# A nanobody against a Hiyaavirus methyltransferase

We start with a nanobody of 114 residues, modelled against helices and a loop of a Hiyaavirus methyltransferase. Nothing here is measured at the bench: every structure and every change in binding is a computed prediction.

Here is the target: MPGFSALCRRHQVKPGPLVHVGNAQGREIPEYYEAGFTNITVVESAPDRVRALRTRFPGVDVQEVTGEVGFRLDAACPLAHVAVVNIPGHELAVLEFAPWDSLRLLIVVTSASDNSAGASSYDLLTEVATTRGFVEVDRWKRTADADLDVAFVKLGRDEHQ

And here is the starting binder: QVQLVESGGGLVQAEGSLRLSCLVSGDTSDALELGWYRQAPGKQREFVARILNSGKIKYADSVRGRFTISKDNSKKTLYLQMGSLQPEDTAVYYCRLQAFGAYWGQGTQVTVSS

Computed backbone of the complex, before any changes:
Amino acid sequence: MPGFSALCRRHQVKPGPLVHVGNAQGREIPEYYEAGFTNITVVESAPDRVRALRTRFPGVDVQEVTGEVGFRLDAACPLAHVAVVNIPGHELAVLEFAPWDSLRLLIVVTSASDNSAGASSYDLLTEVATTRGFVEVDRWKRTADADLDVAFVKLGRDEHQ
Amino acid sequence: QVQLVESGGGLVQAEGSLRLSCLVSGDTSDALELGWYRQAPGKQREFVARILNSGKIKYADSVRGRFTISKDNSKKTLYLQMGSLQPEDTAVYYCRLQAFGAYWGQGTQVTVSS
């Protein structure tokens, strides 16, 4: 994820608990460390990926789950400042129990198409985020044909705290 | 819990019009989207139209210009106005509410005769 540290600095996203859901190949973890995040949780369902992450990153809390929708995000990382959600087709289920009060940055891998029966889409995920007081601040594709990554930041974070 | 009850289906001649209604009851505070889907015999269920909580509307290409989705929040009712109906529009039409999970009605049959 190019520019994660710059994104956090630009939008004054302070280090704190970070949760990464799905499709974690490990390349993201060094970027999270570079941005100053040291309390990292990864939720992952593939046993070989879980083992690889635990071996490479023993300081990361890798939580193995047996399905894409059998966990609560606010239980996995109750005070998350940052959530990175890459779990195609299950984004709404993950976000239903997100720790919205603490969350400051949400990155979602999403599809630009919304013509499927109930599949998560850019428009629907944007509706979820804006209802919770977030605004889109960046978007990018990992390849020319890839799904769209979208970054949303919470408005009103300038409170004295 | 949410319940969806469709009505207004029936038999209509080609080039005719029909209006479907979907009465939405229960706790809808988490609703994100209301929509219509349809399933013809032997085919997969397909998207027809939807309206987001923000009011943003989308139609399938096959119905664009002929169908109009709308809602009346005071009556908790979603509508589908169908015009210029063709035999290919024959299907069971389903109302859908998307919250974090999806809720479906039982469907209403629309039959367009030539």

We number straight along each chain, without an antibody scheme. In the binder's CDR1, L32 rests on target L124 and V128. In CDR3, Q98 meets target L92, while F100 covers L92, L95 and E96.

The binder's CDR2 faces acidic residues. R50 and K56 form salt bridges with target D123, L52 leans on that same aspartate, S54 hydrogen-bonds to target E127, and K58 pairs with target D114. From the framework, Y37 reaches A117 in the target's loop.

This is our first working design. Each candidate is built from the working design and replaces it only if predicted to be better.

## CDR1 and its partners along the helices

L32S/L52I in the binder produces looser predicted binding than the working design. The original leucines touch target L124, V128 and D123, but the candidate cannot be placed with confidence. Serine probably covers the nonpolar patch poorly, though either substitution could be responsible.

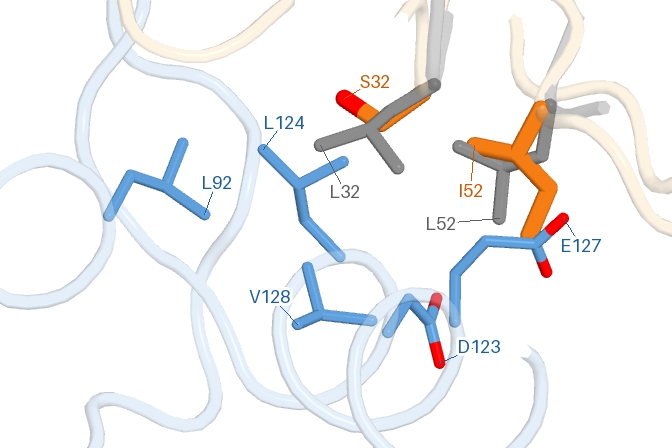
L32S/L52I is laid onto the earlier pose, with old side chains gray, new ones orange, and target residues, including D123, L124 and V128, blue. Here and below, any dashes link polar atoms that lie close in one sampled model; the text goes by what most predictions agree on, which may be fewer bonds.

With L32K/L52K, predicted engagement of the target wanes. Again, no reliable pose emerges. Lysine might seem to suit target D123, but the other lysine brings a charge toward L124 and V128, where burial could be costly.

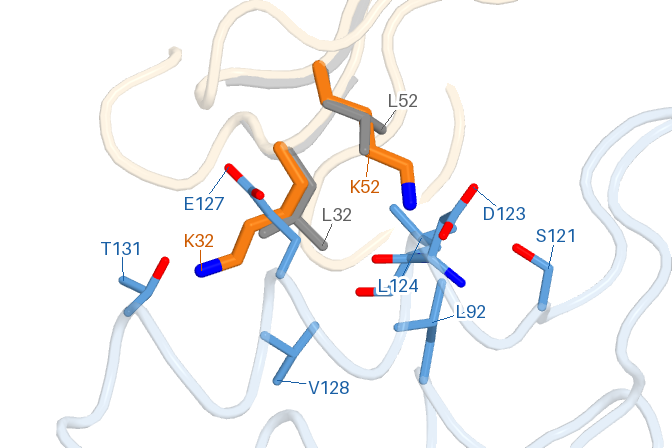
L32K/L52K is overlaid on the earlier pose near target D123, L124, E127 and V128.

For E33D, computed affinity is lower. Binder E33 only grazes target L124, and the aspartate's position is uncertain. The substitution keeps the charge and removes one methylene, and the contacts do not explain why that matters.

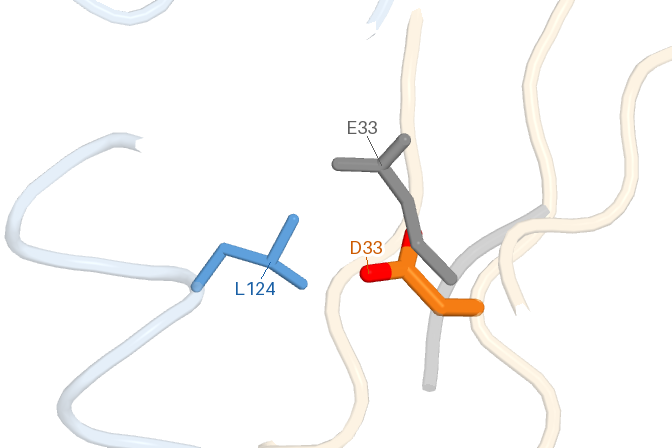
E33D is superimposed on the earlier pose beside target L124.

The sequence containing L32T/A99L is expected to bind more loosely. Threonine offers less nonpolar surface to target L124 and V128, while leucine adds bulk where binder A99 just brushes target L92. Without a trustworthy pose, lost packing and crowding both remain possible.

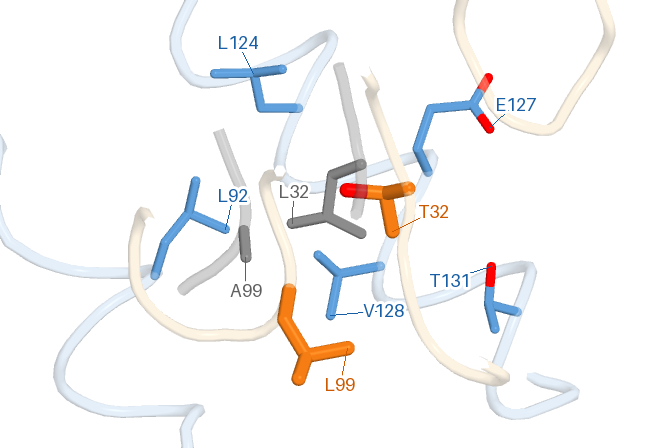
L32T/A99L appears with target L92, L124 and V128.

## CDR2 and CDR3

L52T/A99E weakens predicted binding. It shortens the side chain lying against target D123 and introduces a charge near the nonpolar target L92. Either could be unfavorable, but the new contacts are unresolved.

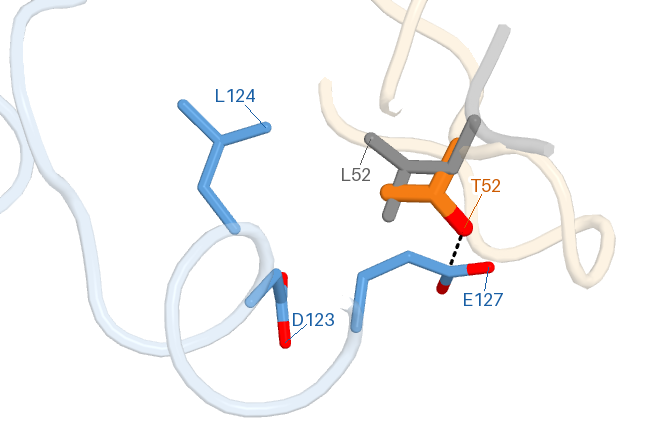
L52T is shown near target D123, L124 and E127.

K58R/R96Y produces looser modelled binding than the working design. Binder K58 forms a salt bridge with target D114, whereas R96 hardly reaches target A117. Arginine keeps the positive charge at 58 but changes its geometry, and tyrosine removes the charge at 96. The candidate has no dependable pose, and we cannot separate those effects.

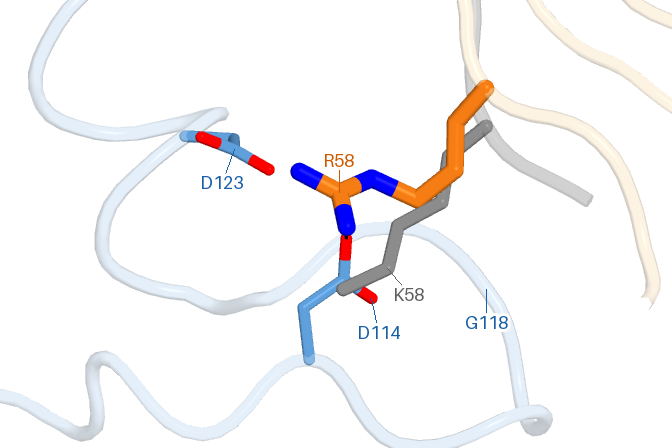
K58R is shown with target D114, G118 and D123.

## The edge of CDR1

With A31V, predicted engagement intensifies. Neither alanine nor valine touches the target steadily. Elsewhere, however, binder L32 gains contact with target L92, and binder E33 and Y37 gain hydrogen bonds to the backbone of target A119 and G118, respectively. Valine may act indirectly, by adjusting how CDR1 sits. We carry A31V forward.

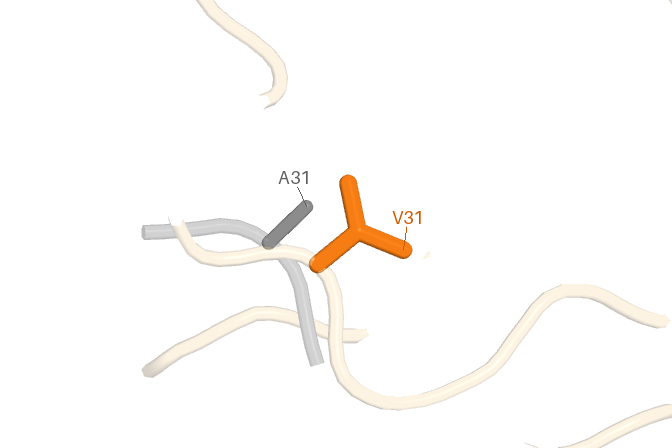
A31V is shown with no target residue close enough to draw.

## Around the acidic residues

For K58H, computed affinity is far lower. The lysine pairs with target D114, while the histidine candidate finds no convincing placement. Histidine is shorter and mostly uncharged at neutral pH, so this lone substitution suggests that the salt bridge matters.

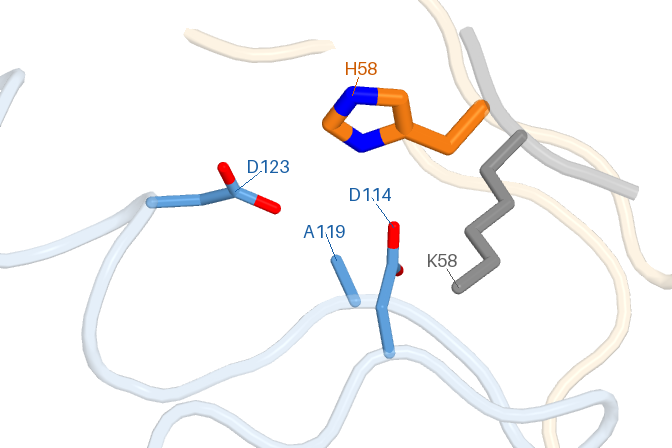
K58H appears beside target D114, A119 and D123.

The sequence containing S54M/F100V is predicted to bind far more loosely. Binder S54 hydrogen-bonds to target E127 through both backbone and side chain, and F100 lies against target L92 and E96. Methionine lacks the hydroxyl, and valine lacks the broad ring. Either loss could matter, and the new arrangement is uncertain.

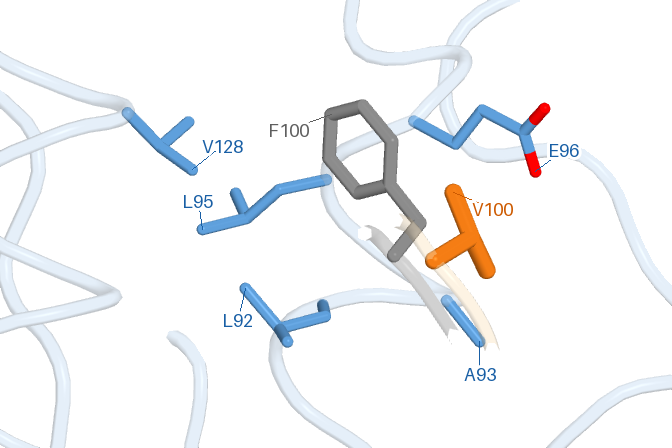
F100V is shown with target L92, L95 and E96.

E33M/L52F greatly strengthens predicted binding. At binder position 33, methionine keeps contact with target L124 but gives up glutamate's packing and hydrogen bond with A119. At 52, phenylalanine retains target D123 and E127 and adds A119.

The neighbors shift too. Binder F47 meets target A117, and a hydrogen bond to the target's G118 backbone passes from Y37 to R50, which loses its A119 contact and D123 salt bridge. Removing a negative charge near an acidic surface may help, as may the larger ring, but neither is tested alone. Both substitutions join the working design.

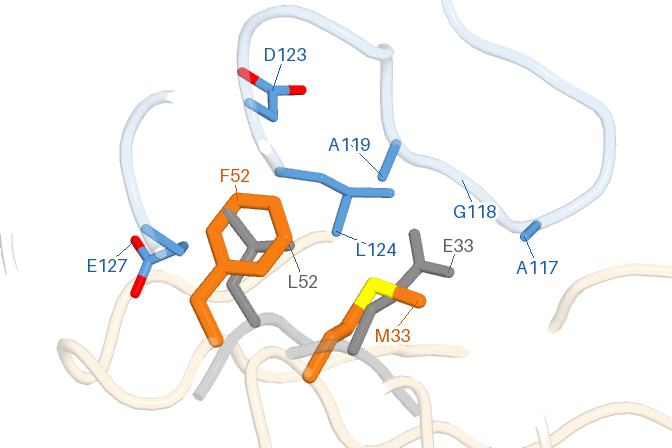
E33M/L52F is shown among target A119, D123, L124 and E127.

F52Y/K58Q produces much looser predicted binding than this working design. Tyrosine keeps the ring's contacts, and both new side chains hydrogen-bond to target D123. However, position 58 loses its salt bridge with target D114, which binder R50 picks up. Binder L32 trades target L92 for L124, M33 leaves L124, and F47 leaves A117. The added hydrogen bonds apparently do not repay this rearrangement.

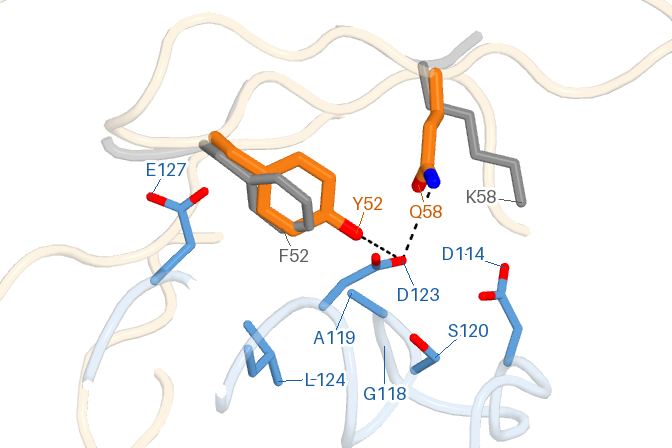
F52Y/K58Q appears with target D114, A119, D123 and E127.

With F52L/N53L, modelled engagement intensifies. Back at leucine, position 52 keeps target D123 and E127 but releases A119, which binder M33 now touches. Binder R50 recovers its salt bridge with D123. Where N53 only skims target E127 and T131, L53 hydrogen-bonds to E127 through its own backbone, suggesting a better-seated loop. We keep both substitutions, without knowing their separate shares.

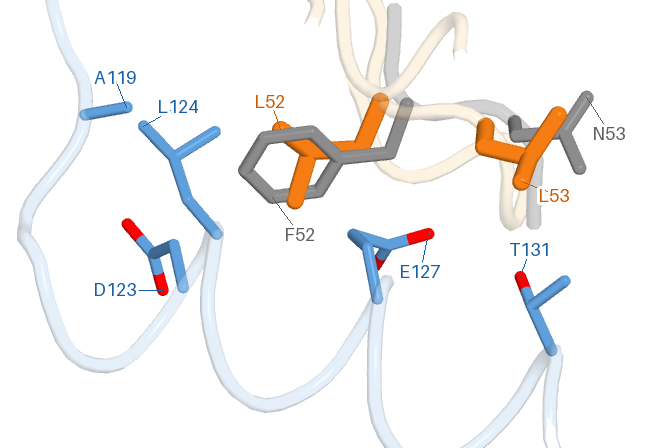
F52L/N53L is shown near target A119, D123, E127 and T131.

## Between the target's loop and helix

For R50Y/Q98F, expected affinity is far lower. Binder R50 links the target's G118 backbone and D123, while Q98 rests on target L124. Tyrosine cannot replace the salt bridge, and phenylalanine may crowd its site. With no credible pose, both explanations stay tentative.

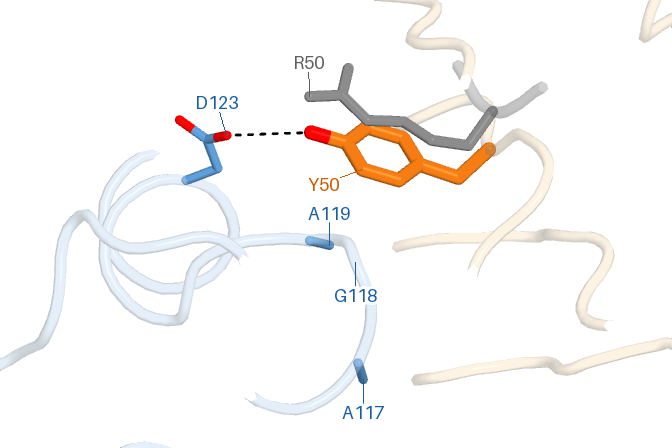
R50Y appears beside target A117, G118, A119 and D123.

The sequence containing L53R is predicted to bind about as tightly as the working design. Arginine preserves the backbone hydrogen bond to target E127 and adds a hydrogen bond to T131. That bond may merely offset the cost of ordering a flexible side chain. L53 stays.

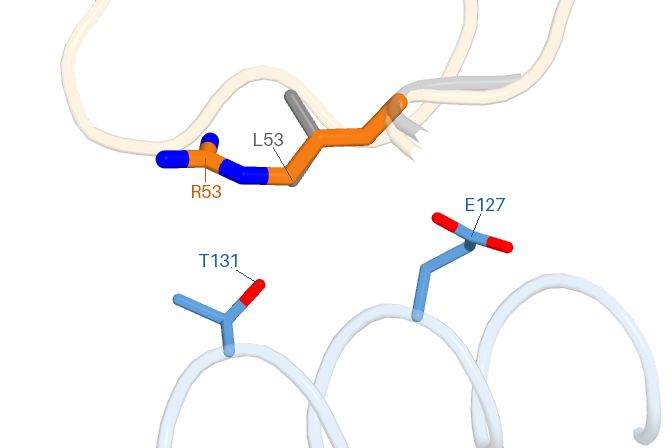
L53R is shown with target E127 and T131.

L32F/L52V weakens computed binding. Binder L32 touches target L92, L124, E127 and V128, but phenylalanine loses both leucines. Valine at 52 keeps target E127 and loses D123. Binder L53 also loses its backbone hydrogen bond, although D30 gains a salt bridge with target R132. Both substitutions are nonpolar, so shape seems to matter here, and we keep neither.

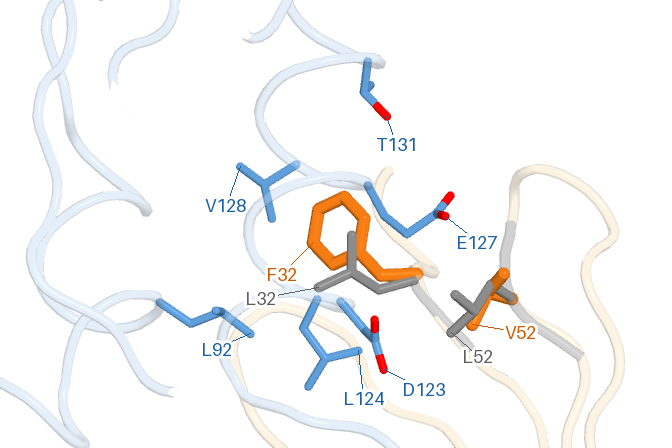
L32F/L52V appears among target L92, D123, L124, E127 and V128.

## The interface as a whole

The best design carries A31V/E33M/N53L, with position 52 back at its original leucine. It is predicted to bind far better than the start, and its interface is modelled with confidence.

Here is its sequence: QVQLVESGGGLVQAEGSLRLSCLVSGDTSDVLMLGWYRQAPGKQREFVARILLSGKIKYADSVRGRFTISKDNSKKTLYLQMGSLQPEDTAVYYCRLQAFGAYWGQGTQVTVSS

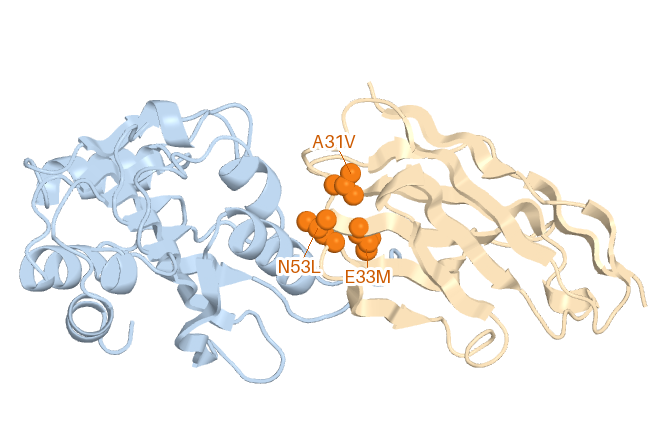
The whole final complex shows the target in pale blue and the binder in pale orange, with the A31V/E33M/N53L side chains as orange spheres.

So what does this target want? Over the helices, the predictions favor well-fitted nonpolar side chains: binder L32 against target L92, L124 and V128, M33 against L124 and nearby A119, and F100 against L92 and E96. Binder Q98 adds packing on L124, the aromatic Y37 and F47 cover the target's loop at A117, and V31 seems to help indirectly.

At the acidic surface, they favor long, positive side chains, with binder R50 pairing with target D123 and K58 with D114. Target E127 takes hydrogen bonds from binder S54 and the backbone at 53, where leucine and arginine serve about equally. Position 52 accommodates leucine or phenylalanine.

The predictions argue against aspartate at binder position 33 and histidine at 58. Less firmly, because the substitutions come in pairs, they discourage polar or aromatic replacements for L32, other replacements for K58, and giving up R50, S54 or F100. They favor preserving this packing and charge pairing over simply adding hydrogen bonds.